# A minibinder against an Actinomycetota methyltransferase

A tryptophan on one of the target's helices marked one end of the binding site, which ran along an exposed β-strand edge between largely nonpolar surfaces. The target was a methyltransferase from Actinomycetota, possibly a single domain of it, and the binder had 63 residues. All complexes were modeled, so structures and binding outcomes alike were predictions rather than measurements.

Target sequence: MHALRNIHAALVPGGLLVDTQPIGPQPRVRGAGRELGTIDMHEWIETIHAVDKRVVETIAARLFQQTDERTLVIRDTFDDGPQCLETIGTWRGTRVPQPLADRLAATRDQVTVDQQVRLRLLRRGPASA

Starting binder: MSKEEQLKEVAKEIAKEYGLKEKVLVADLFELENDEKSKKFAEKIKKESDGELIVVLLNLSPQ

Folding the sequences together gives this model.
């Protein structure tokens, strides 16, 4: 199985693949007008490293050519702290420090989680094999 | 707005820059490790266009 090769075969030359990866291992959590703390995503970042290696391999094989790289912040919004805590508690490779968990449990206002993401813009190359 | 929707909007702006159709397909590369899902996604790329669309791979966090 080679998912990236299947995508390459399905795109025409000049088609685009956008690879997205989180690059901030400590997403910021805000609520009630203040910083509540950061989430620990170091284990998840390590888990997806294998995906990054596969993407790099396709560039080396000239299946894709990286034409640009961009960084942006992706925001998750929750109705309150308990909803946020319940949701992020299901994320693999993600740990919620106890001080943050306590603040979330007590937060009745909207909560946001900001995560820094890297986009790699990968143009479909002409390689047929 | 969900993470997927936020990324789709960014991808549509990128499509304009590249002169591509603003049709964006999204997949999780971990899910595409399944051969059958990968082949189905590839067929969707072909059917939605002549392969001129943007494909976004989501690797943000497991759900």
């Amino acid at each position: 199985m080679h998912a990236l090769r299947n995508i390459h075969a399905a795109l025409v030359p000049g088609g685009l693949l956008v690879d997205t990866q989180p690059i901030g291992p400590q997403p910021r959590v805000r609520g009630a007008g203040r910083e509540l703390g950061t989430i620990d995503m170091h284990e998840w970042i390590e888990t997806i490293h294998a995906v990054d290696k596969r993407v790099v391999e396709t560039i080396a094989a000239r299946l894709f050519q990286q034409t640009d790289e961009r960084t942006l912040v992706i925001r998750d919004t929750f109705d309150d702290g308990p909803q946020c805590l319940e949701t992020i508690g299901t994320w693999r490779g993600t740990r919620v420090p106890q001080p943050l968990a306590d603040r979330l449990a007590a937060t009745r206002d909207q909560v946001t989680v900001d995560q820094q993401v890297r986009l790699r813009l990968l143009r479909r190359g002409p390689a047929s094999a | 707005m969900s993470k997927e929707e936020q990324l789709k909007e960014v991808a549509k702006e990128i499509a304009k820059e590249y002169g591509l159709k603003e049709k964006v397909l999204v997949a999780d590369l971990f899910e595409l490790e399944n051969d059958e899902k990968s082949k189905k996604f590839a067929e969707k790329i072909k059917k939605e266009s002549d392969g001129e669309l943007i494909v976004v791979l989501l690797n943000l966090s497991p759900q």

Each step mutated the reference, meaning the best design so far, initially the starting binder. Residues belong to the binder unless marked as the target's.

Step 1. p.Lys3Ser, p.Leu60Tyr and p.Ser61Phe came together. Lys3 had formed a salt bridge with target Asp76, Leu60 had lain against target Gln21, Pro22 and Val117, and Ser61 had grazed target Trp44. The predicted effect was stronger binding, and this became the reference. Phe61 took over the nonpolar patch at target Pro22 and Val117, while Tyr60 hydrogen-bonded to target Asp19. The binder's strand pairing shifted by one residue, leaving Val56 and Leu58 bonded to the target's edge. Better nonpolar burial plausibly outweighed the lost salt bridge.

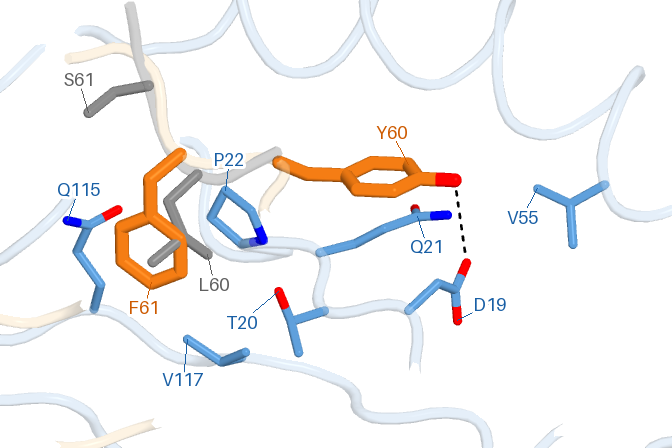
p.Leu60Tyr and p.Ser61Phe near target Asp19, Pro22 and Val117, with old side chains gray, new ones orange and target residues blue. Dashes in these pictures mark polar contacts in a single prediction; the text counts only contacts that most of the models share.

Step 2. p.Val56Tyr, p.Leu57Val and p.Asn59His altered the strand. Val56 had paired with target Leu16 and Val18, while Leu57 and, faintly, Asn59 had met target Thr20. Predicted affinity fell below the reference. Tyr56 paired with target Val18 and Thr20 instead, suggesting that its ring did not fit and the strand slipped.

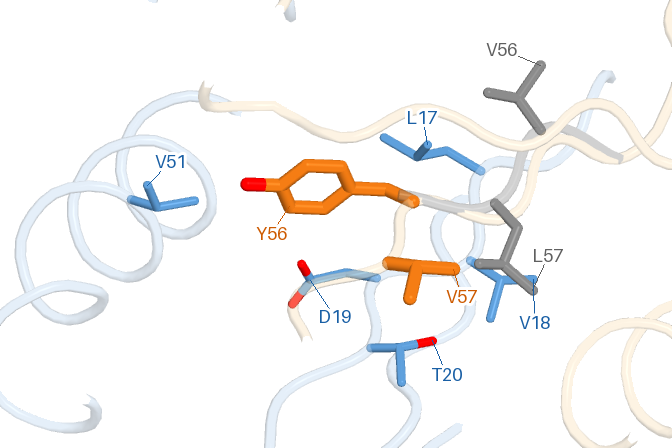
p.Val56Tyr and p.Leu57Val near target Val18 and Thr20, with the old binder laid onto the new pose.

Step 3. p.Lys46Tyr, p.Ile54Gln and p.Tyr60His replaced residues touching target Ala10, Leu16 and Asp19, respectively. Under these mutations, the interface was expected to weaken. Gln54 and His60 preserved their predecessors' hydrogen bonds, but Tyr46 found no stable partner. Thinner nonpolar contact may have been responsible.

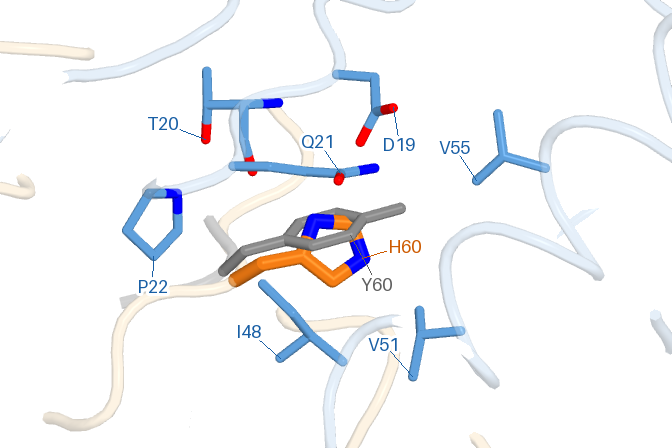
p.Tyr60His beside target Asp19, Thr20 and Val51.

Step 4. The mutations were p.Lys39Glu, p.Leu53Pro and p.Tyr60Leu. Lys39 had skimmed target Asn6, Leu53 had covered target Val12 and Gly14, and Tyr60 had bonded to target Asp19. The variant performed better in the model and became the reference. Leu60 gave up that bond but kept its backbone bonds, and Phe30 gained contact with target Thr47 and Ile48. Pro53 retained the old contacts and perhaps stiffened the loop entering the strand.

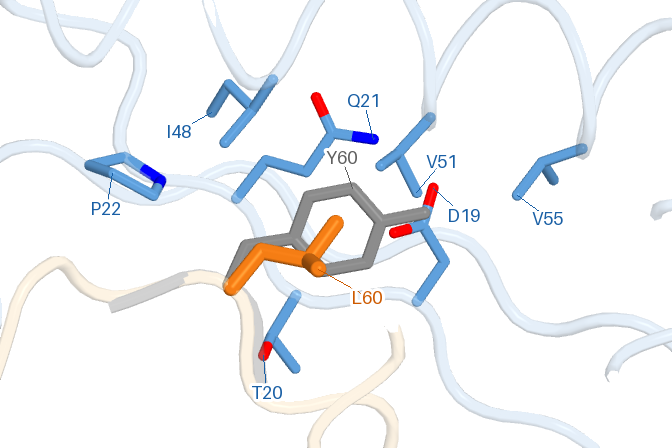
p.Tyr60Leu beside target Asp19, Gln21 and Val51.

Step 5. p.Ile14Leu, p.Leu20Met and p.Phe30Leu exchanged nonpolar residues. Ile14 had touched target Leu121, Leu20 target Leu16, and Phe30 target Trp44, Thr47, Ile48 and Val51. The variant was predicted to bind less strongly. Leu14 and Met20 extended their contacts, but Leu30 lost target Thr47 and Ile48, suggesting that this helix face suited a broad ring.

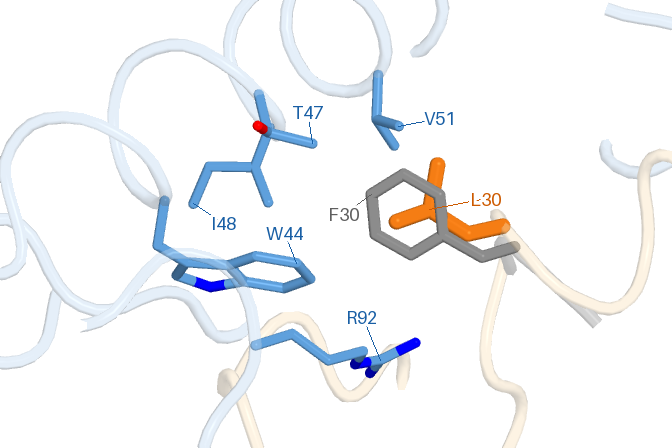
p.Phe30Leu against target Trp44, Thr47, Ile48 and Val51.

Step 6. p.Leu32Thr, p.Ile45Asn and p.Leu58Asp introduced polar groups. Leu32 had brushed target Ala3 and Ile7, Ile45 had covered target Ile7, Ala10 and Leu11, and Leu58 had rested against target Leu17. Applied to the reference, they strongly disfavored predicted binding. Asn45 reached only target Ala10, and Asp58 lay near target Asp19. Charge repulsion and lost hydrophobic burial probably both contributed.

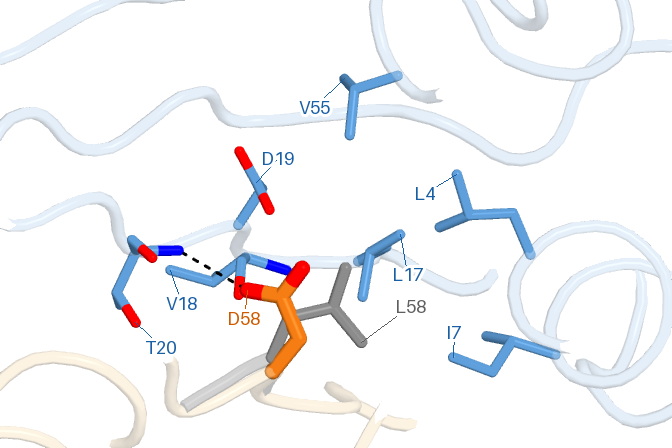
p.Leu58Asp near target Leu17 and Asp19.

Step 7. The mutations were p.Leu7Ile, p.Leu32Glu and p.Ile45Met. Leu7 had touched target Thr20 and Ile74, while Ile45 and, lightly, Leu32 had met target Ile7. The expected effect was weaker binding. Ile7 and Met45 in the binder kept the same partners and Glu32 stayed marginal, so the contacts offered no clear explanation.

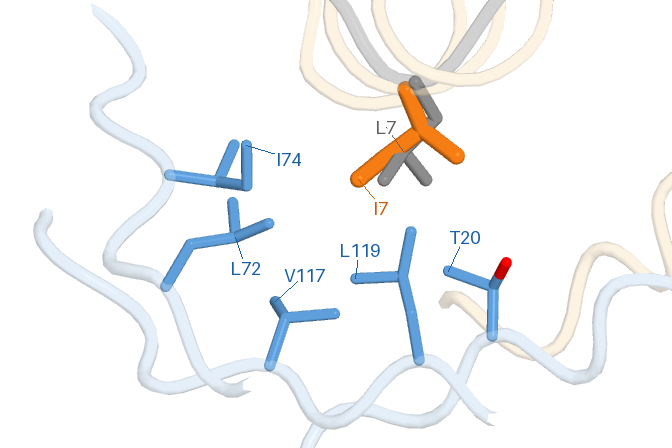
p.Leu7Ile beside target Thr20 and Ile74.

Step 8. p.Gln6Trp, p.Ser38Phe and p.Val56Leu enlarged three side chains. Gln6 had hydrogen-bonded to the backbone of target Arg75, Ser38 had bonded to target Asn6, and Val56 had nestled against target Ile7, Leu11 and Leu17. Computed affinity dropped sharply. Both side-chain hydrogen bonds vanished, and Leu56 lost target Leu11. Extra bulk apparently could not replace well-placed polar groups.

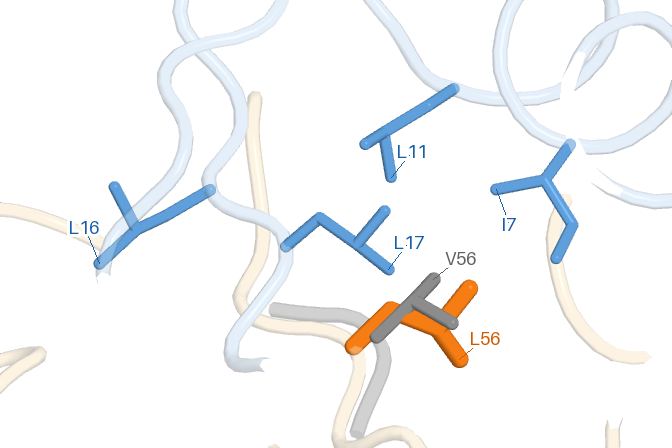
p.Val56Leu among target Ile7, Leu11 and Leu17.

Step 9. The mutations were p.Ile45Tyr, p.Ser49Leu and p.Phe61Lys. Ile45 had covered target Ile7, Ala10 and Leu11, Ser49 had skirted target Val12, and Phe61 had occupied the patch at target Pro22, Gln115 and Val117. The modeled interface became much weaker. Tyr45 bonded to the backbone of target Val12 but lost target Ile7. Lys61 left the patch, probably because it offered little to a charged group.

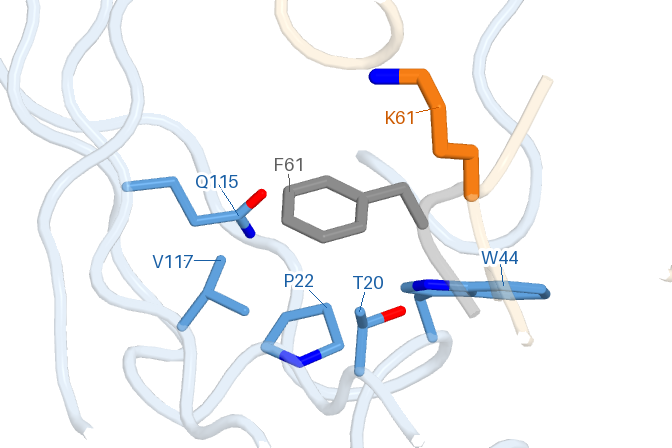
p.Phe61Lys near target Pro22, Trp44 and Val117.

Step 10. p.Leu32Ile, p.Phe61Leu and p.Gln63Ala replaced residues that had met target Ala3 (lightly), Pro22 and Trp91, respectively. The variant was predicted to perform on par with the reference, which was kept. Leu61 still covered target Pro22 and Val117, suggesting that aromaticity was dispensable there. Ile32 gained contacts, possibly offsetting those Ala63 lost.

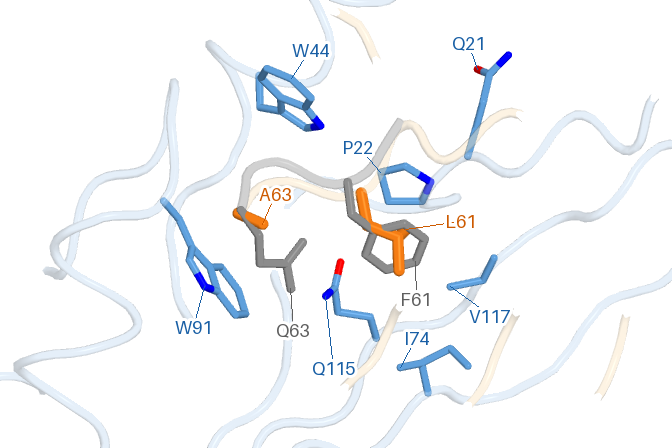
p.Phe61Leu and p.Gln63Ala near target Pro22, Trp91 and Val117.

Step 11. The mutations were p.Leu32Phe, p.Glu52Leu and p.Leu60Tyr. Leu32 and Glu52 had only brushed the target, whereas Leu60 had touched target Gln21 and Val51. The variant was expected to bind less strongly. Phe32 settled against target Ala3 and Ile7, and Tyr60 regained the bond to target Asp19, but Phe30 lost target Ile48. As before step 4, tyrosine may have competed with Phe30 for space.

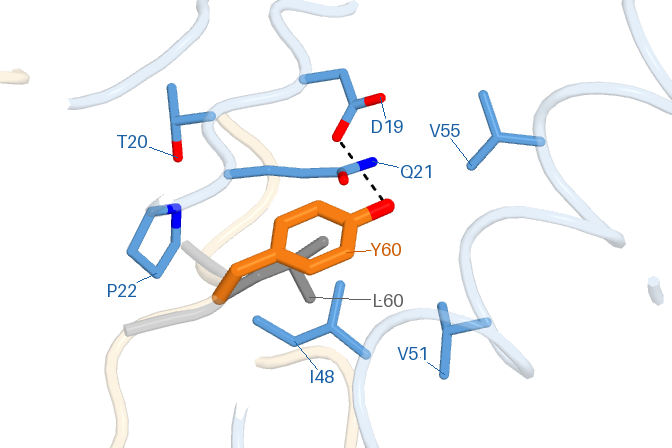
p.Leu60Tyr beside target Asp19, Ile48 and Val51.

Step 12. The mutations were p.Ile14His, p.Tyr18Phe and p.Val56Met. Ile14 had touched target Leu121, Tyr18 had hydrogen-bonded to target Thr67, and Val56 had met target Ile7, Leu11 and Leu17. Together they disfavored binding in the model. Met56 kept its partners, but Phe18 lacked the bonding hydroxyl, and the salt bridge from Glu17 to target Arg70 disappeared. A looser first helix was a plausible cause.

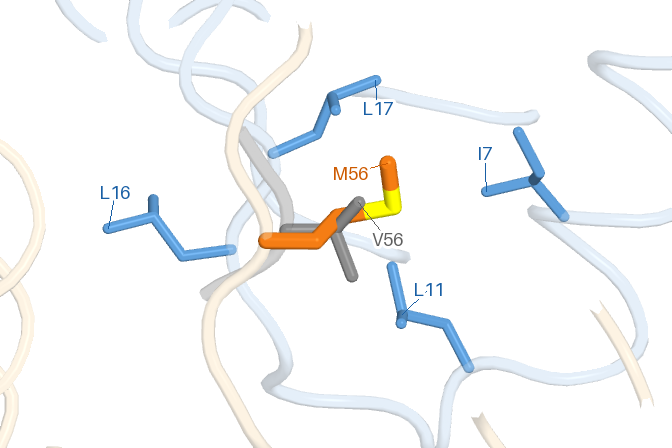
p.Val56Met among target Ile7, Leu11 and Leu17.

Step 13. The mutations were p.Ser3Tyr, p.Gly51Tyr and p.Glu52Leu. The Ser3 backbone had bonded to target Asp76, and the other two had grazed target Val12. The computed effect was weaker binding. Tyr3 traded its bond for contact with target Ile74 and Val117, and Leu58 lost its backbone pairing with target Thr20. Replacing glycine may have strained the loop before the strand.

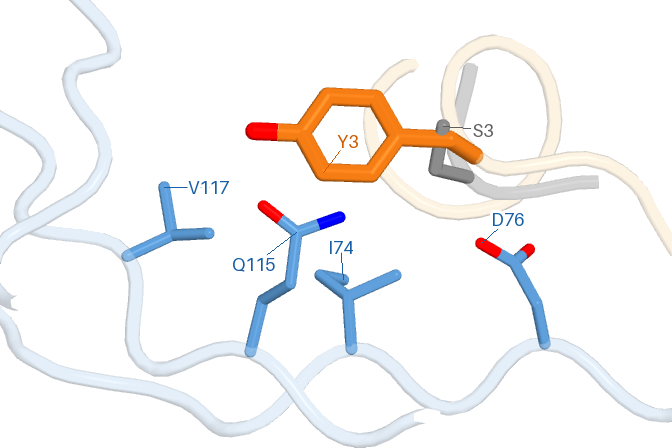
p.Ser3Tyr near target Ile74, Asp76 and Val117.

Step 14. The mutations were p.Leu7Val, p.Ala42Lys and p.Leu60Gly. Leu7 had touched target Thr20 and Ile74, Ala42 target Asn6, and Leu60 target Gln21 and Val51. Predicted affinity was about unchanged, and the reference stayed. Val7 lost target Thr20, Lys42 added target Ala10, and Gly60 kept only a backbone bond to target Trp44. The side chain at 60 thus seemed dispensable, although Lys42 may have compensated.

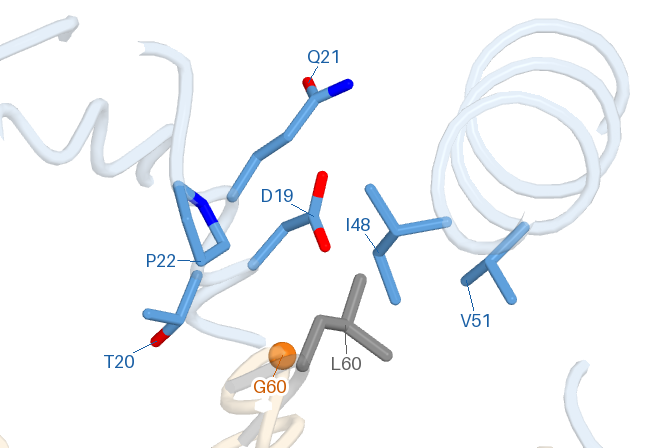
p.Leu60Gly near target Thr20, Gln21 and Val51.

Step 15. p.Leu20Lys, p.Ser38Asn and p.Asn59Glu replaced residues that had met target Leu16, Asn6 and, faintly, Thr20. The interface was expected to weaken. Asn38 kept the hydrogen bond and Lys20 added one to the backbone of target Gly14, but Gln6, Leu7 and Tyr18 each lost a contact. The first helix may have been displaced.

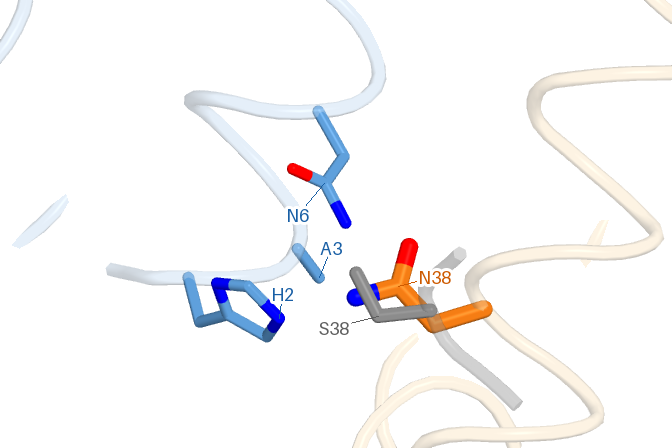
p.Ser38Asn beside target His2, Ala3 and Asn6.

Step 16. p.Phe41Trp, p.Leu58Ile and p.Phe61Trp replaced residues lying against target Ile7, Leu17 and Pro22, respectively. The variant performed far worse than the reference in the model. Ile58 and Trp61 largely kept their contacts, whereas Trp41 had no steady target partner. The larger rings may have disturbed packing, though no single cause was isolated.

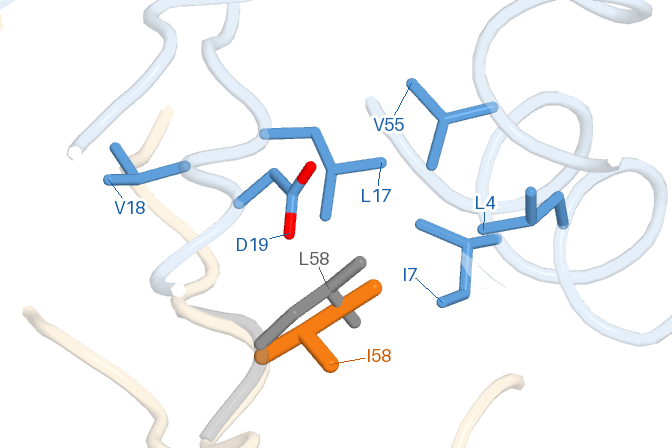
p.Leu58Ile near target Leu17, Val18 and Asp19.

Step 17. The mutations were p.Glu52Asp, p.Pro53Ala and p.Phe61Met. Glu52 had skimmed target Val12, Pro53 had covered target Val12 and Gly14, and Phe61 had occupied the patch at target Pro22. The variant was predicted to bind much less strongly. Ala53 made only glancing contact, Ile54 lost its backbone bond to target Leu16, and Met61 moved to target Trp91. Both ends of the strand appeared to have loosened.

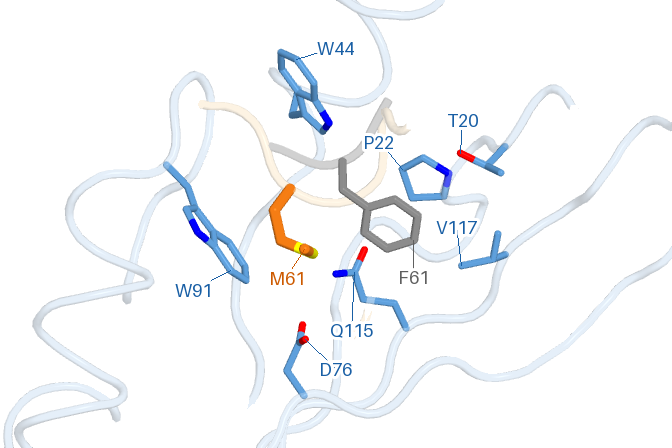
p.Phe61Met near target Pro22, Trp91 and Val117.

The best design came from step 4 and carried p.Lys3Ser, p.Lys39Glu, p.Leu53Pro and p.Ser61Phe, with Leu60 restored. It was predicted to bind far better than the starting binder, through a confidently modeled interface.

Final binder: MSSEEQLKEVAKEIAKEYGLKEKVLVADLFELENDEKSEKFAEKIKKESDGEPIVVLLNLFPQ

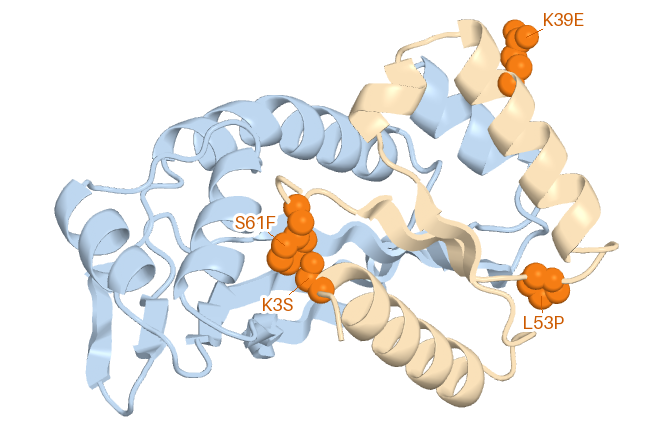
The final complex, with the target pale blue, the binder pale orange and side chains that differ from the start as orange spheres.

Because mutations always came in groups, preferences at single positions remained inferences. The predictions favored a strand paired with target Leu16, Val18 and Thr20, with compact Val56 and nonpolar Leu58, preceded by Pro53 and followed by phenylalanine or leucine at 61 over target Pro22 and Val117. They favored Phe30 against the helix bearing target Trp44, and Phe41 and Ile45 against target Ile7. Gln6, Glu17, Tyr18 and Ser38 supplied polar links to target Arg75, Arg70, Thr67 and Asn6. Position 60 tolerated leucine or glycine. The predictions argued against an acid near target Asp19, larger residues at 56, tryptophan at 41, lysine, methionine or tryptophan at 61, and bulky rings in place of hydrogen-bonding side chains.